Minibinder variants against an Exiguobacterium DUF4275 domain-containing protein

The target is a DUF4275 domain-containing protein from Exiguobacterium, with the sequence: MNPLIERLTAKGVEVTEVEDRGEEARQTWVAHFIRPEQRTRLSPYLWEDIGAETDGCLVGTAAEHAFERAGKWKAMLFFQHSNDVLELDLTQAQPLARKELIVETMDYADIYIVDPAYTWTYVIPHEADWGPYFFTKLRTKGDH

The starting design is a 63-residue minibinder: VSTFSPEQRERRARILPRRRRIRPLLLPALRRAWLAAGGSPSPEEFGLFLNRFFSELFRRIER

A model of the two together, with the target as the first chain:
Amino acid sequence: MNPLIERLTAKGVEVTEVEDRGEEARQTWVAHFIRPEQRTRLSPYLWEDIGAETDGCLVGTAAEHAFERAGKWKAMLFFQHSNDVLELDLTQAQPLARKELIVETMDYADIYIVDPAYTWTYVIPHEADWGPYFFTKLRTKGDH
Amino acid sequence: VSTFSPEQRERRARILPRRRRIRPLLLPALRRAWLAAGGSPSPEEFGLFLNRFFSELFRRIER
């Protein structure tokens, strides 16, 4: 059993595993959340391409609070390295703090969460000094 | 407005260019060494190793 799935289920999240869709999820995430000019030189770790200079990106505690407000229905969770995708139903779930989303080893914790329409994303890098990050696609359209 | 502090922006600007050079340089050698040492061919297992390796490396060189 994937330890993350056990912890999510303990918090009341309904989890459905989807095989071999991780690469598709990562590509779709890039298409919605990374600026076109960055897409020709992506880092092997996608979270390093989140533009700190991009307006509207929330970091740390602010990002956690935004995810808590946004993540109340359905979401998809995927990883940097695994091809697993987890479809989540959060409607009856307890709040998910960062610690519930990280297995104790930081090696597993490159986690990307999106709503089904890819309008917001919550990203937890395995490196504790980075992120978490939360941002919406709409902030790039309302720029300035 | 993002919630990145000026210090976070400066650190990212200083650190990320070197990471972009280092990660691709080391990945092929790390994969060969991992497999030669009996590591799993699973992308997930290798990725977990990479996360640990790069975290330790960068923690030491990026003060």

Every structure and every effect on binding described here comes from computation rather than experiment.

The first step is V1Q, at the tip of the binder's N-terminal loop, and the change is predicted to help binding. The valine only grazes target D55 and G56, while the glutamine lies lightly against target L58. Such faint contacts do little to explain the gain. Q1 is carried forward, and this variant becomes the parent, the best design so far, on which the next mutation is made.

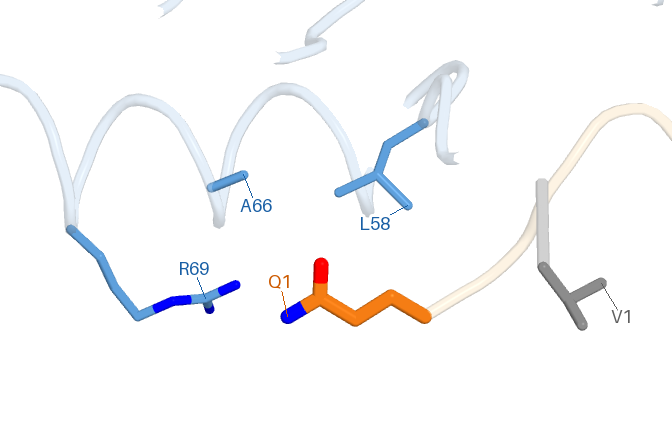
V1Q near target L58, A66 and R69, with the old binder overlaid on the new pose, the old side chain in gray, the new one in orange and target residues in blue. Each close-up shows one of several predicted models, with close polar atoms joined by dashes; the description keeps to bonds found in a majority of the models.

If the binder is given R9P, in its first helix, it is expected to bind the target far worse. In the parent, R9 rests against target A52 and hydrogen bonds to its backbone. The proline variant cannot be placed reliably on the target. Proline cannot donate that hydrogen bond and tends to distort a helix, so either effect could be responsible. The parent keeps R9.

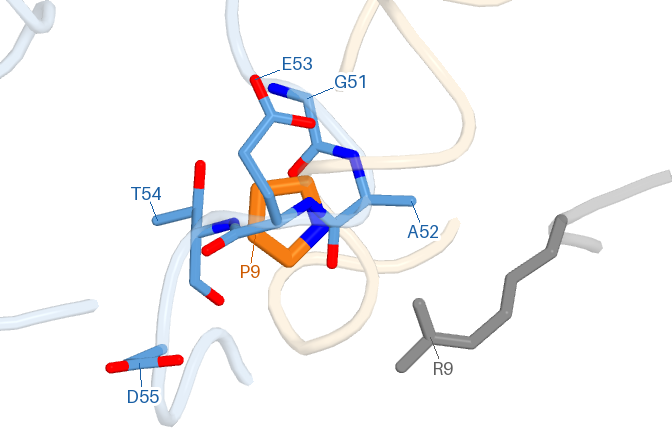
R9P overlaid on the parent's pose, beside target G51, A52, E53, T54 and D55.

The next variant carries S2P in the binder's N-terminal loop, and its predicted affinity increases relative to the parent. The serine brushes target C57, L58, V59 and A62 without settling on any of them. The proline packs against target A62, and neighboring binder T3 gains contact with target C57. Its ring may offer a better nonpolar surface while restraining a flexible end of the chain. P2 joins the parent.

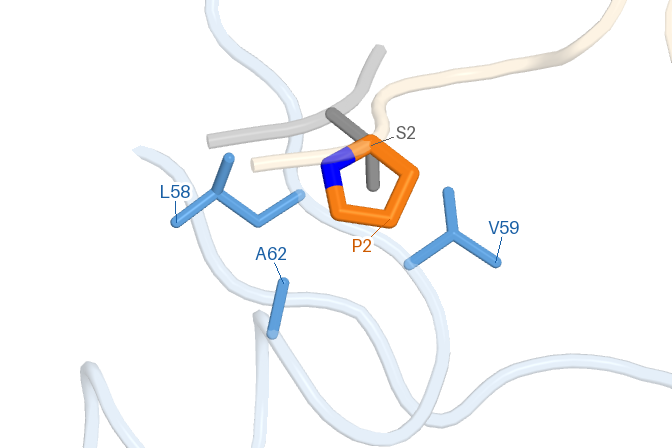
S2P with target L58, V59 and A62.

With the parent as the baseline, the first-helix pair R19E and L27F sharply lowers predicted affinity. Binder R19 forms salt bridges with target E48 and E127 and lies against W130, while binder L27 touches target P44. The double mutant has no dependable bound model. Placing a glutamate beside acidic target residues is the likelier cause, but the bulkier phenylalanine may also contribute, and the step does not separate them. Neither mutation is kept.

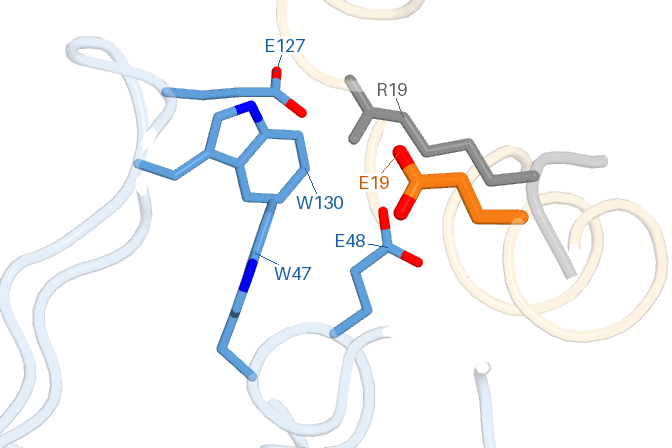
R19E overlaid on the parent's pose, with target W47, E48, E127 and W130.

The computed ranking of R23M, also in the first helix, places it far below the parent. Binder R23 lies along target P44, Y45 and E48 and forms salt bridges with E48 and E127. Methionine retains only the packing against P44 and Y45. Elsewhere, binder R12 and R19 lose contact with target W130, although binder R11 gains a salt bridge to target D129. The result suggests that a flexible nonpolar chain is not enough at this acidic site, and the mutation is dropped.

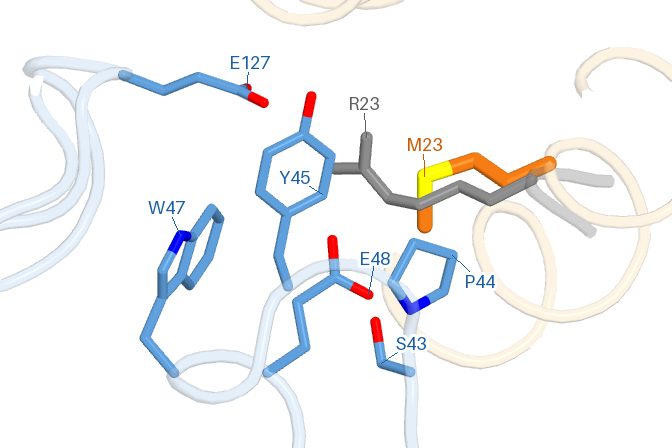
R23M among target S43, P44, Y45, W47, E48 and E127.

The combined A13K and R23Y change is predicted to help binding. Binder position 13, in the first helix, makes no lasting target contact as either alanine or lysine. Y23 gives up the arginine's salt bridges, but spreads over target S43, P44, Y45 and E48 and hydrogen bonds to E48. Binder R20 also gains packing against target T40 and L42, while binder P24 and F54 lose their contacts with target P44 and Y45, respectively. Tyrosine plausibly combines broad packing with the polar link to E48 that methionine lacks, though its effect is not isolated from that of K13. Both mutations enter the parent.

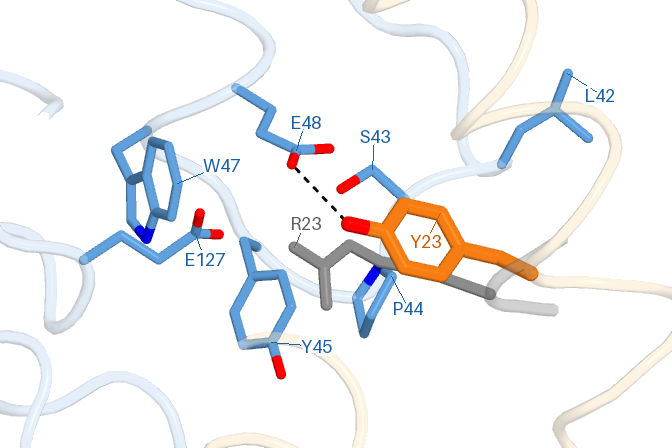
R23Y among target L42, S43, P44, Y45, W47, E48 and E127.

Given R9K, the binder is expected to bind about as well as the parent does. Lysine only skims target A52 and loses the arginine's hydrogen bond to that backbone. Binder R12 also loses its hydrogen bond to target Y133. The bond to A52 therefore seems dispensable, at least when position 9 remains long, positively charged and compatible with a helix. R9 stays.

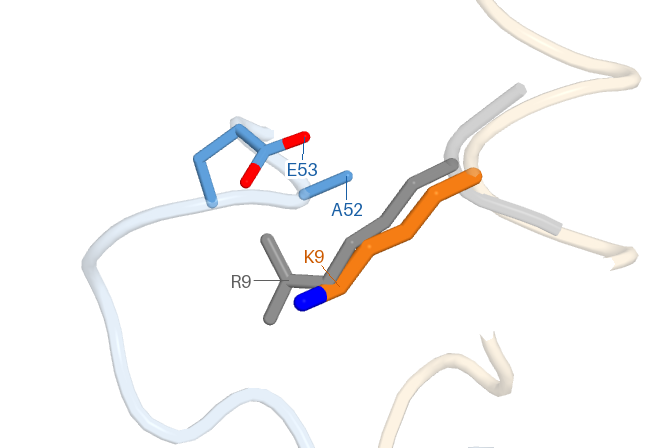
R9K beside target A52 and E53.

The next variant pairs P2S in the loop with I15R in the first helix, and its modelled affinity falls far below the parent's. In the parent, P2 packs against target A62 and shares a backbone hydrogen bond with target V59, while binder I15 has only glancing contact with target W130. No reliable pose emerges for the variant. P2S undoes an earlier gain, but previous designs dock with serine there, so I15R may add a penalty, perhaps by crowding an already arginine-rich helix. Their shares remain uncertain, and both are discarded.

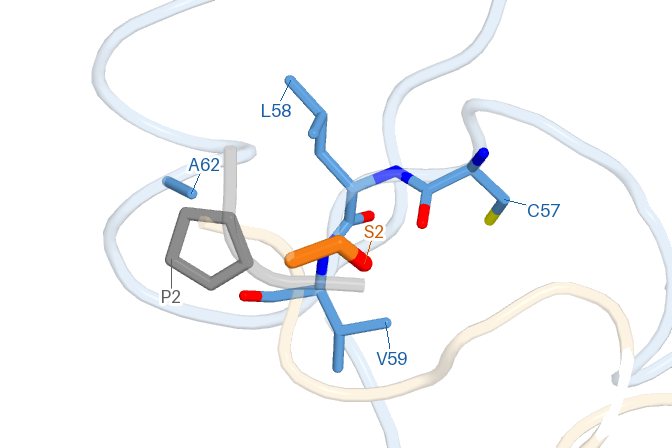
P2S overlaid on the parent's pose, with target C57, L58, V59 and A62.

Against the same parent, P2E together with R63P keeps predicted affinity near baseline. Glutamate at binder position 2 loses the packing against target A62 but preserves the backbone hydrogen bond to target V59, which needs no particular side chain. Position 63, the binder's C terminus, has no persistent target contact before or after. Proline thus appears replaceable at position 2, at least in this pairing. The parent is unchanged.

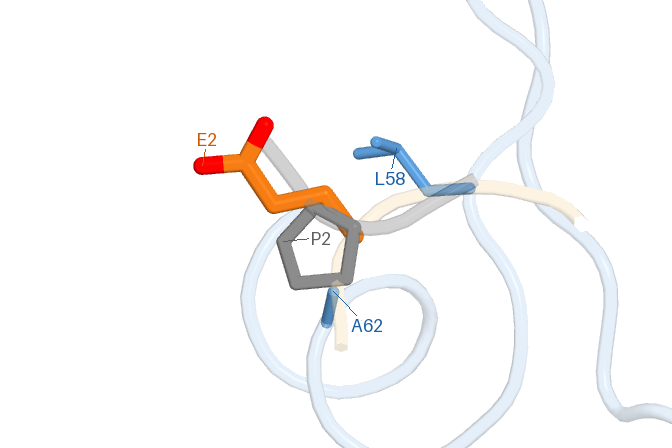
P2E beside target L58 and A62.

Modelling of F4T, in the N-terminal loop, places it below the parent. Binder F4 sits on a largely nonpolar patch formed by target A52, C57, V59 and Y133, whereas threonine makes no stable contact. The surrounding contacts shift as well: binder Q8 picks up target V59 and G131, while binder P2 loses its bond to V59 and binder R9 leaves target A52. Threonine is probably too small and polar to hold the loop on this patch. F4 is retained.

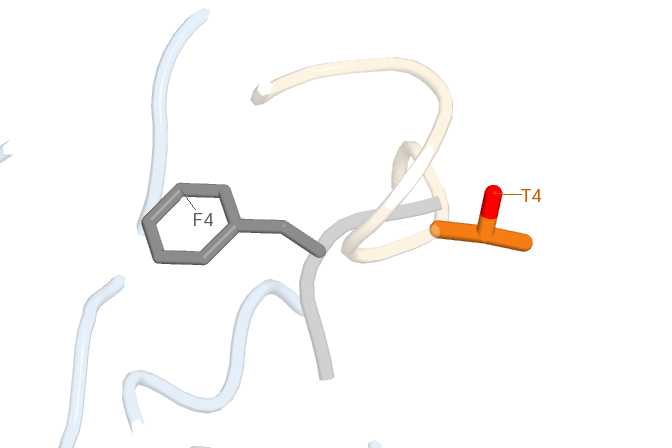
F4T with the old binder overlaid on the new pose and no target residue near enough to be drawn.

The R20L change, in the first helix, is predicted to hurt binding severely. Binder R20 packs against target T40 and L42, hydrogen bonds to the backbone of E48 and forms a salt bridge with D49. With leucine, the binder finds no convincing position on the target. Leucine suits a helix and offers nonpolar surface, so the loss more likely reflects the missing reach, charge and hydrogen bonding of arginine. The parent keeps R20.

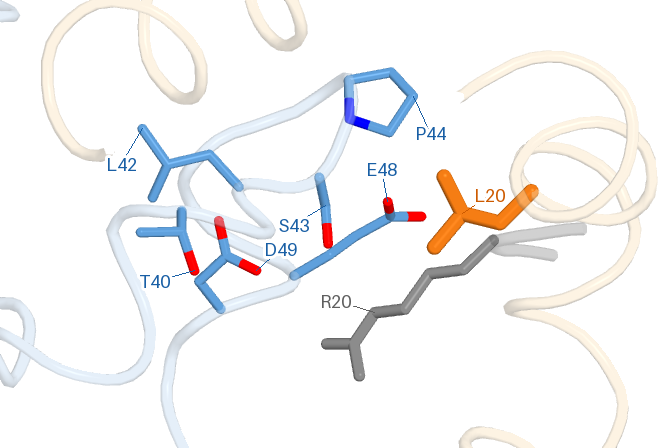
R20L with target T40, L42, S43, P44, E48 and D49.

If the binder is given P2L, it is expected to bind the target much as before. Like proline, leucine packs against target A62 and maintains the backbone hydrogen bond to target V59. This argues against a special need for proline's rigidity and supports the view that the position accepts varied side chains. P2 remains in the parent.

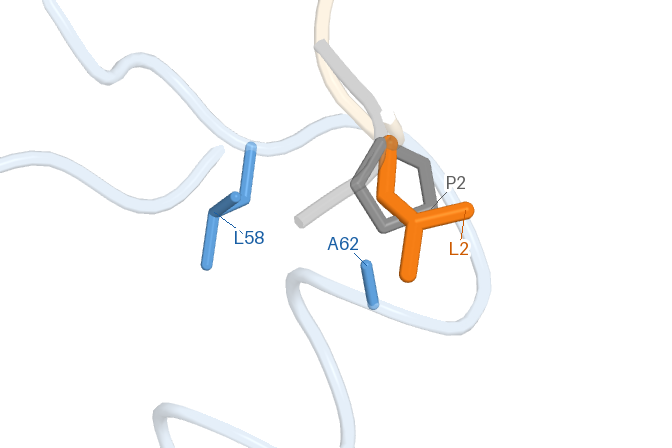
P2L beside target L58 and A62.

With R9M on the binder, computed affinity decreases relative to the parent. Methionine still lies against target A52 but cannot hydrogen bond to its backbone as arginine does. The bonds from binder P2 to target V59 and from binder R12 to target Y133 disappear, although binder R11 and I15 gain packing against target W130. Since lysine also lacks the A52 bond and is tolerated, positive charge may be what matters here, perhaps because target E53 is nearby. The mutation is not kept.

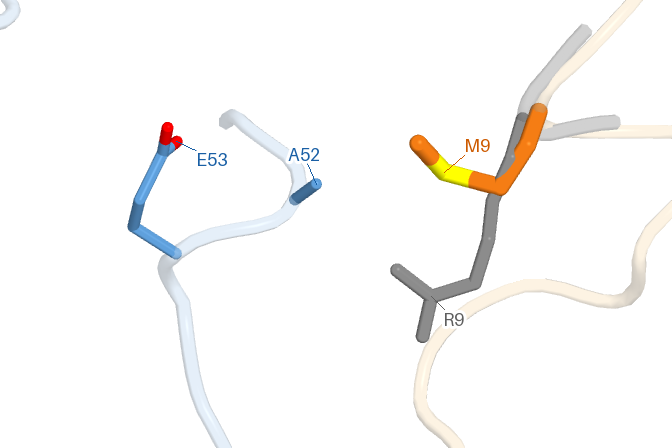
R9M beside target A52 and E53.

Taking the parent as the baseline, Y23H greatly lowers predicted affinity. The binder's tyrosine covers target S43, P44, Y45 and E48 and hydrogen bonds to E48, whereas the histidine variant's placement is too uncertain to assign contacts. Histidine is aromatic and polar, but shorter, and may be unable to cover this surface while reaching E48. That reading fits the whole series at position 23, where arginine and tyrosine both pack and make a polar link, and methionine only packs. Y23 stays.

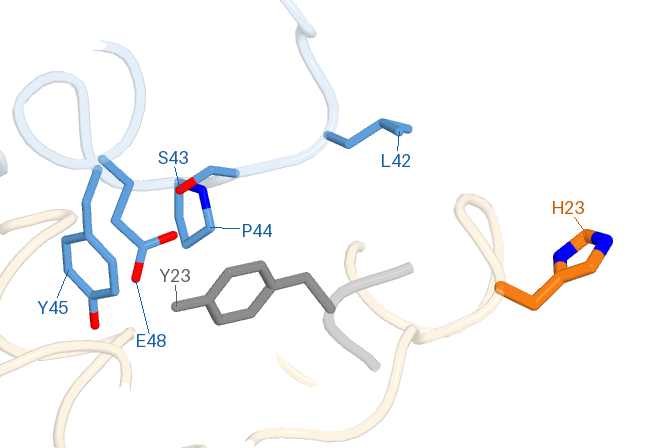
Y23H overlaid on the parent's pose, with target L42, S43, P44, Y45 and E48.

The prediction for L16N, in the middle of the first helix, puts it far below the parent. Binder L16 nestles against target E48 and W130, and the asparagine variant yields no trustworthy complex. Leucine probably supplies a nonpolar partner for the tryptophan ring amid the binder's arginines. Asparagine is poorly suited to that role and is also less favorable in a helix. L16 is retained.

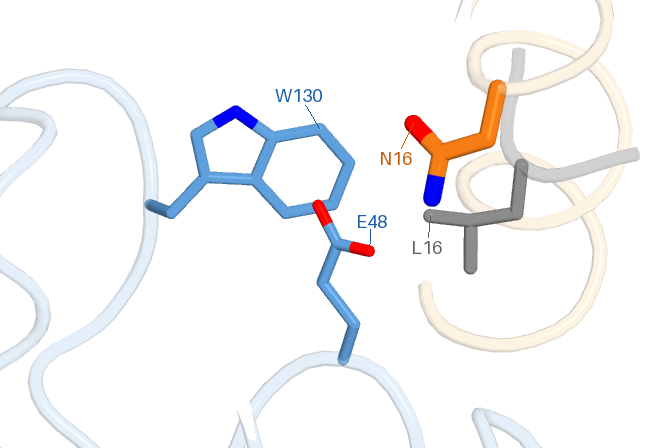
L16N overlaid on the parent's pose, beside target E48 and W130.

The F4I change is predicted to be roughly neutral for binding. Isoleucine keeps the contact with target C57 but gives up those that phenylalanine makes with A52, V59 and Y133. Isoleucine and threonine are both branched near the backbone, so their different outcomes suggest that this position needs enough nonpolar bulk to stay on the patch, with an aromatic ring being optional. The parent keeps F4.

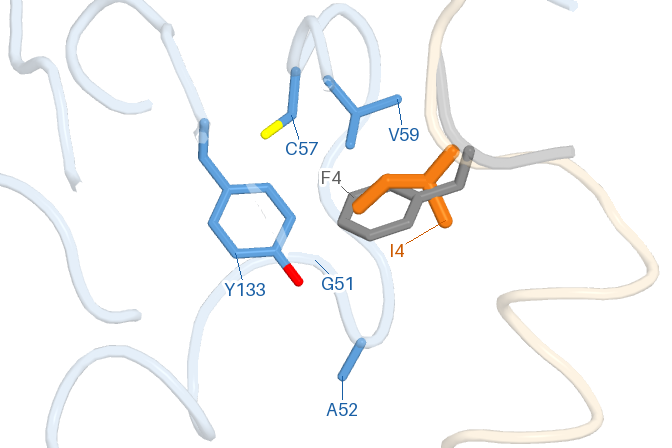
F4I with target G51, A52, C57, V59 and Y133.

Given L27I and R31Y together, late in the first helix, the binder is expected to bind about the same as the parent. L27 only grazes target P44 in this parent, and isoleucine sits more firmly against it. Binder position 31 has no sustained target contact as either arginine or tyrosine. Binder I15 also gains contact with target W130, but the added packing brings no clear predicted benefit. Neither mutation is carried forward.

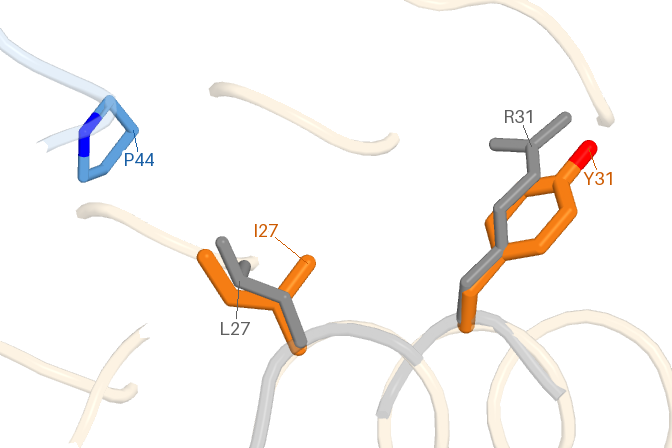
L27I and R31Y with target P44.

The best design of the series carries V1Q, S2P, A13K and R23Y. It ranks far above the starting design in predicted binding, and its interface is modelled with confidence.

Its sequence is: QPTFSPEQRERRKRILPRRRRIYPLLLPALRRAWLAAGGSPSPEEFGLFLNRFFSELFRRIER

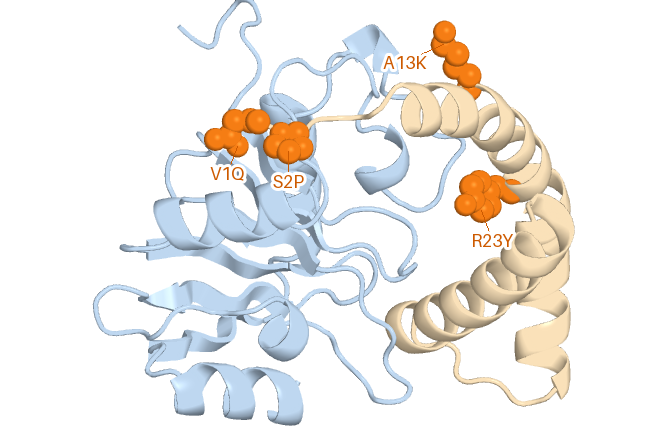
The whole final complex, with the target in pale blue, the binder in pale orange and the side chains that differ from the start as orange spheres.

The predictions favor a binder whose first helix brings positive charge to target E48, D49 and E127 and nonpolar surface to target W130. On the binder, that means arginine at 20, a hydrophobic residue such as leucine at 16, and probably arginine at 19, which is changed only as part of a pair. Position 23 does best with a side chain that can both cover target P44 and Y45 and make a polar link to E48, as tyrosine does in the best design. Position 9 favors a long positive side chain, either arginine or lysine.

In the binder's N-terminal loop, the predictions favor phenylalanine or isoleucine at 4 and glutamine over valine at 1. Position 2 does better with proline than serine, and also accepts leucine or, alongside R63P, glutamate, each keeping the backbone bond to target V59. Other modelled contacts are untested by mutation. Binder R12 bonds to target I50 and Y133, and in the binder's second helix G47 bonds to target H81, N51 to target Y45, H81, Y108 and D110, and S55 to target H126.

The changes to avoid, on these predictions, are proline or methionine at binder position 9, small polar residues at 4 or 16, leucine at 20, and methionine or histidine at 23. The pairs R19E with L27F and P2S with I15R are also strongly disfavored, although neither loss can be assigned to a single mutation.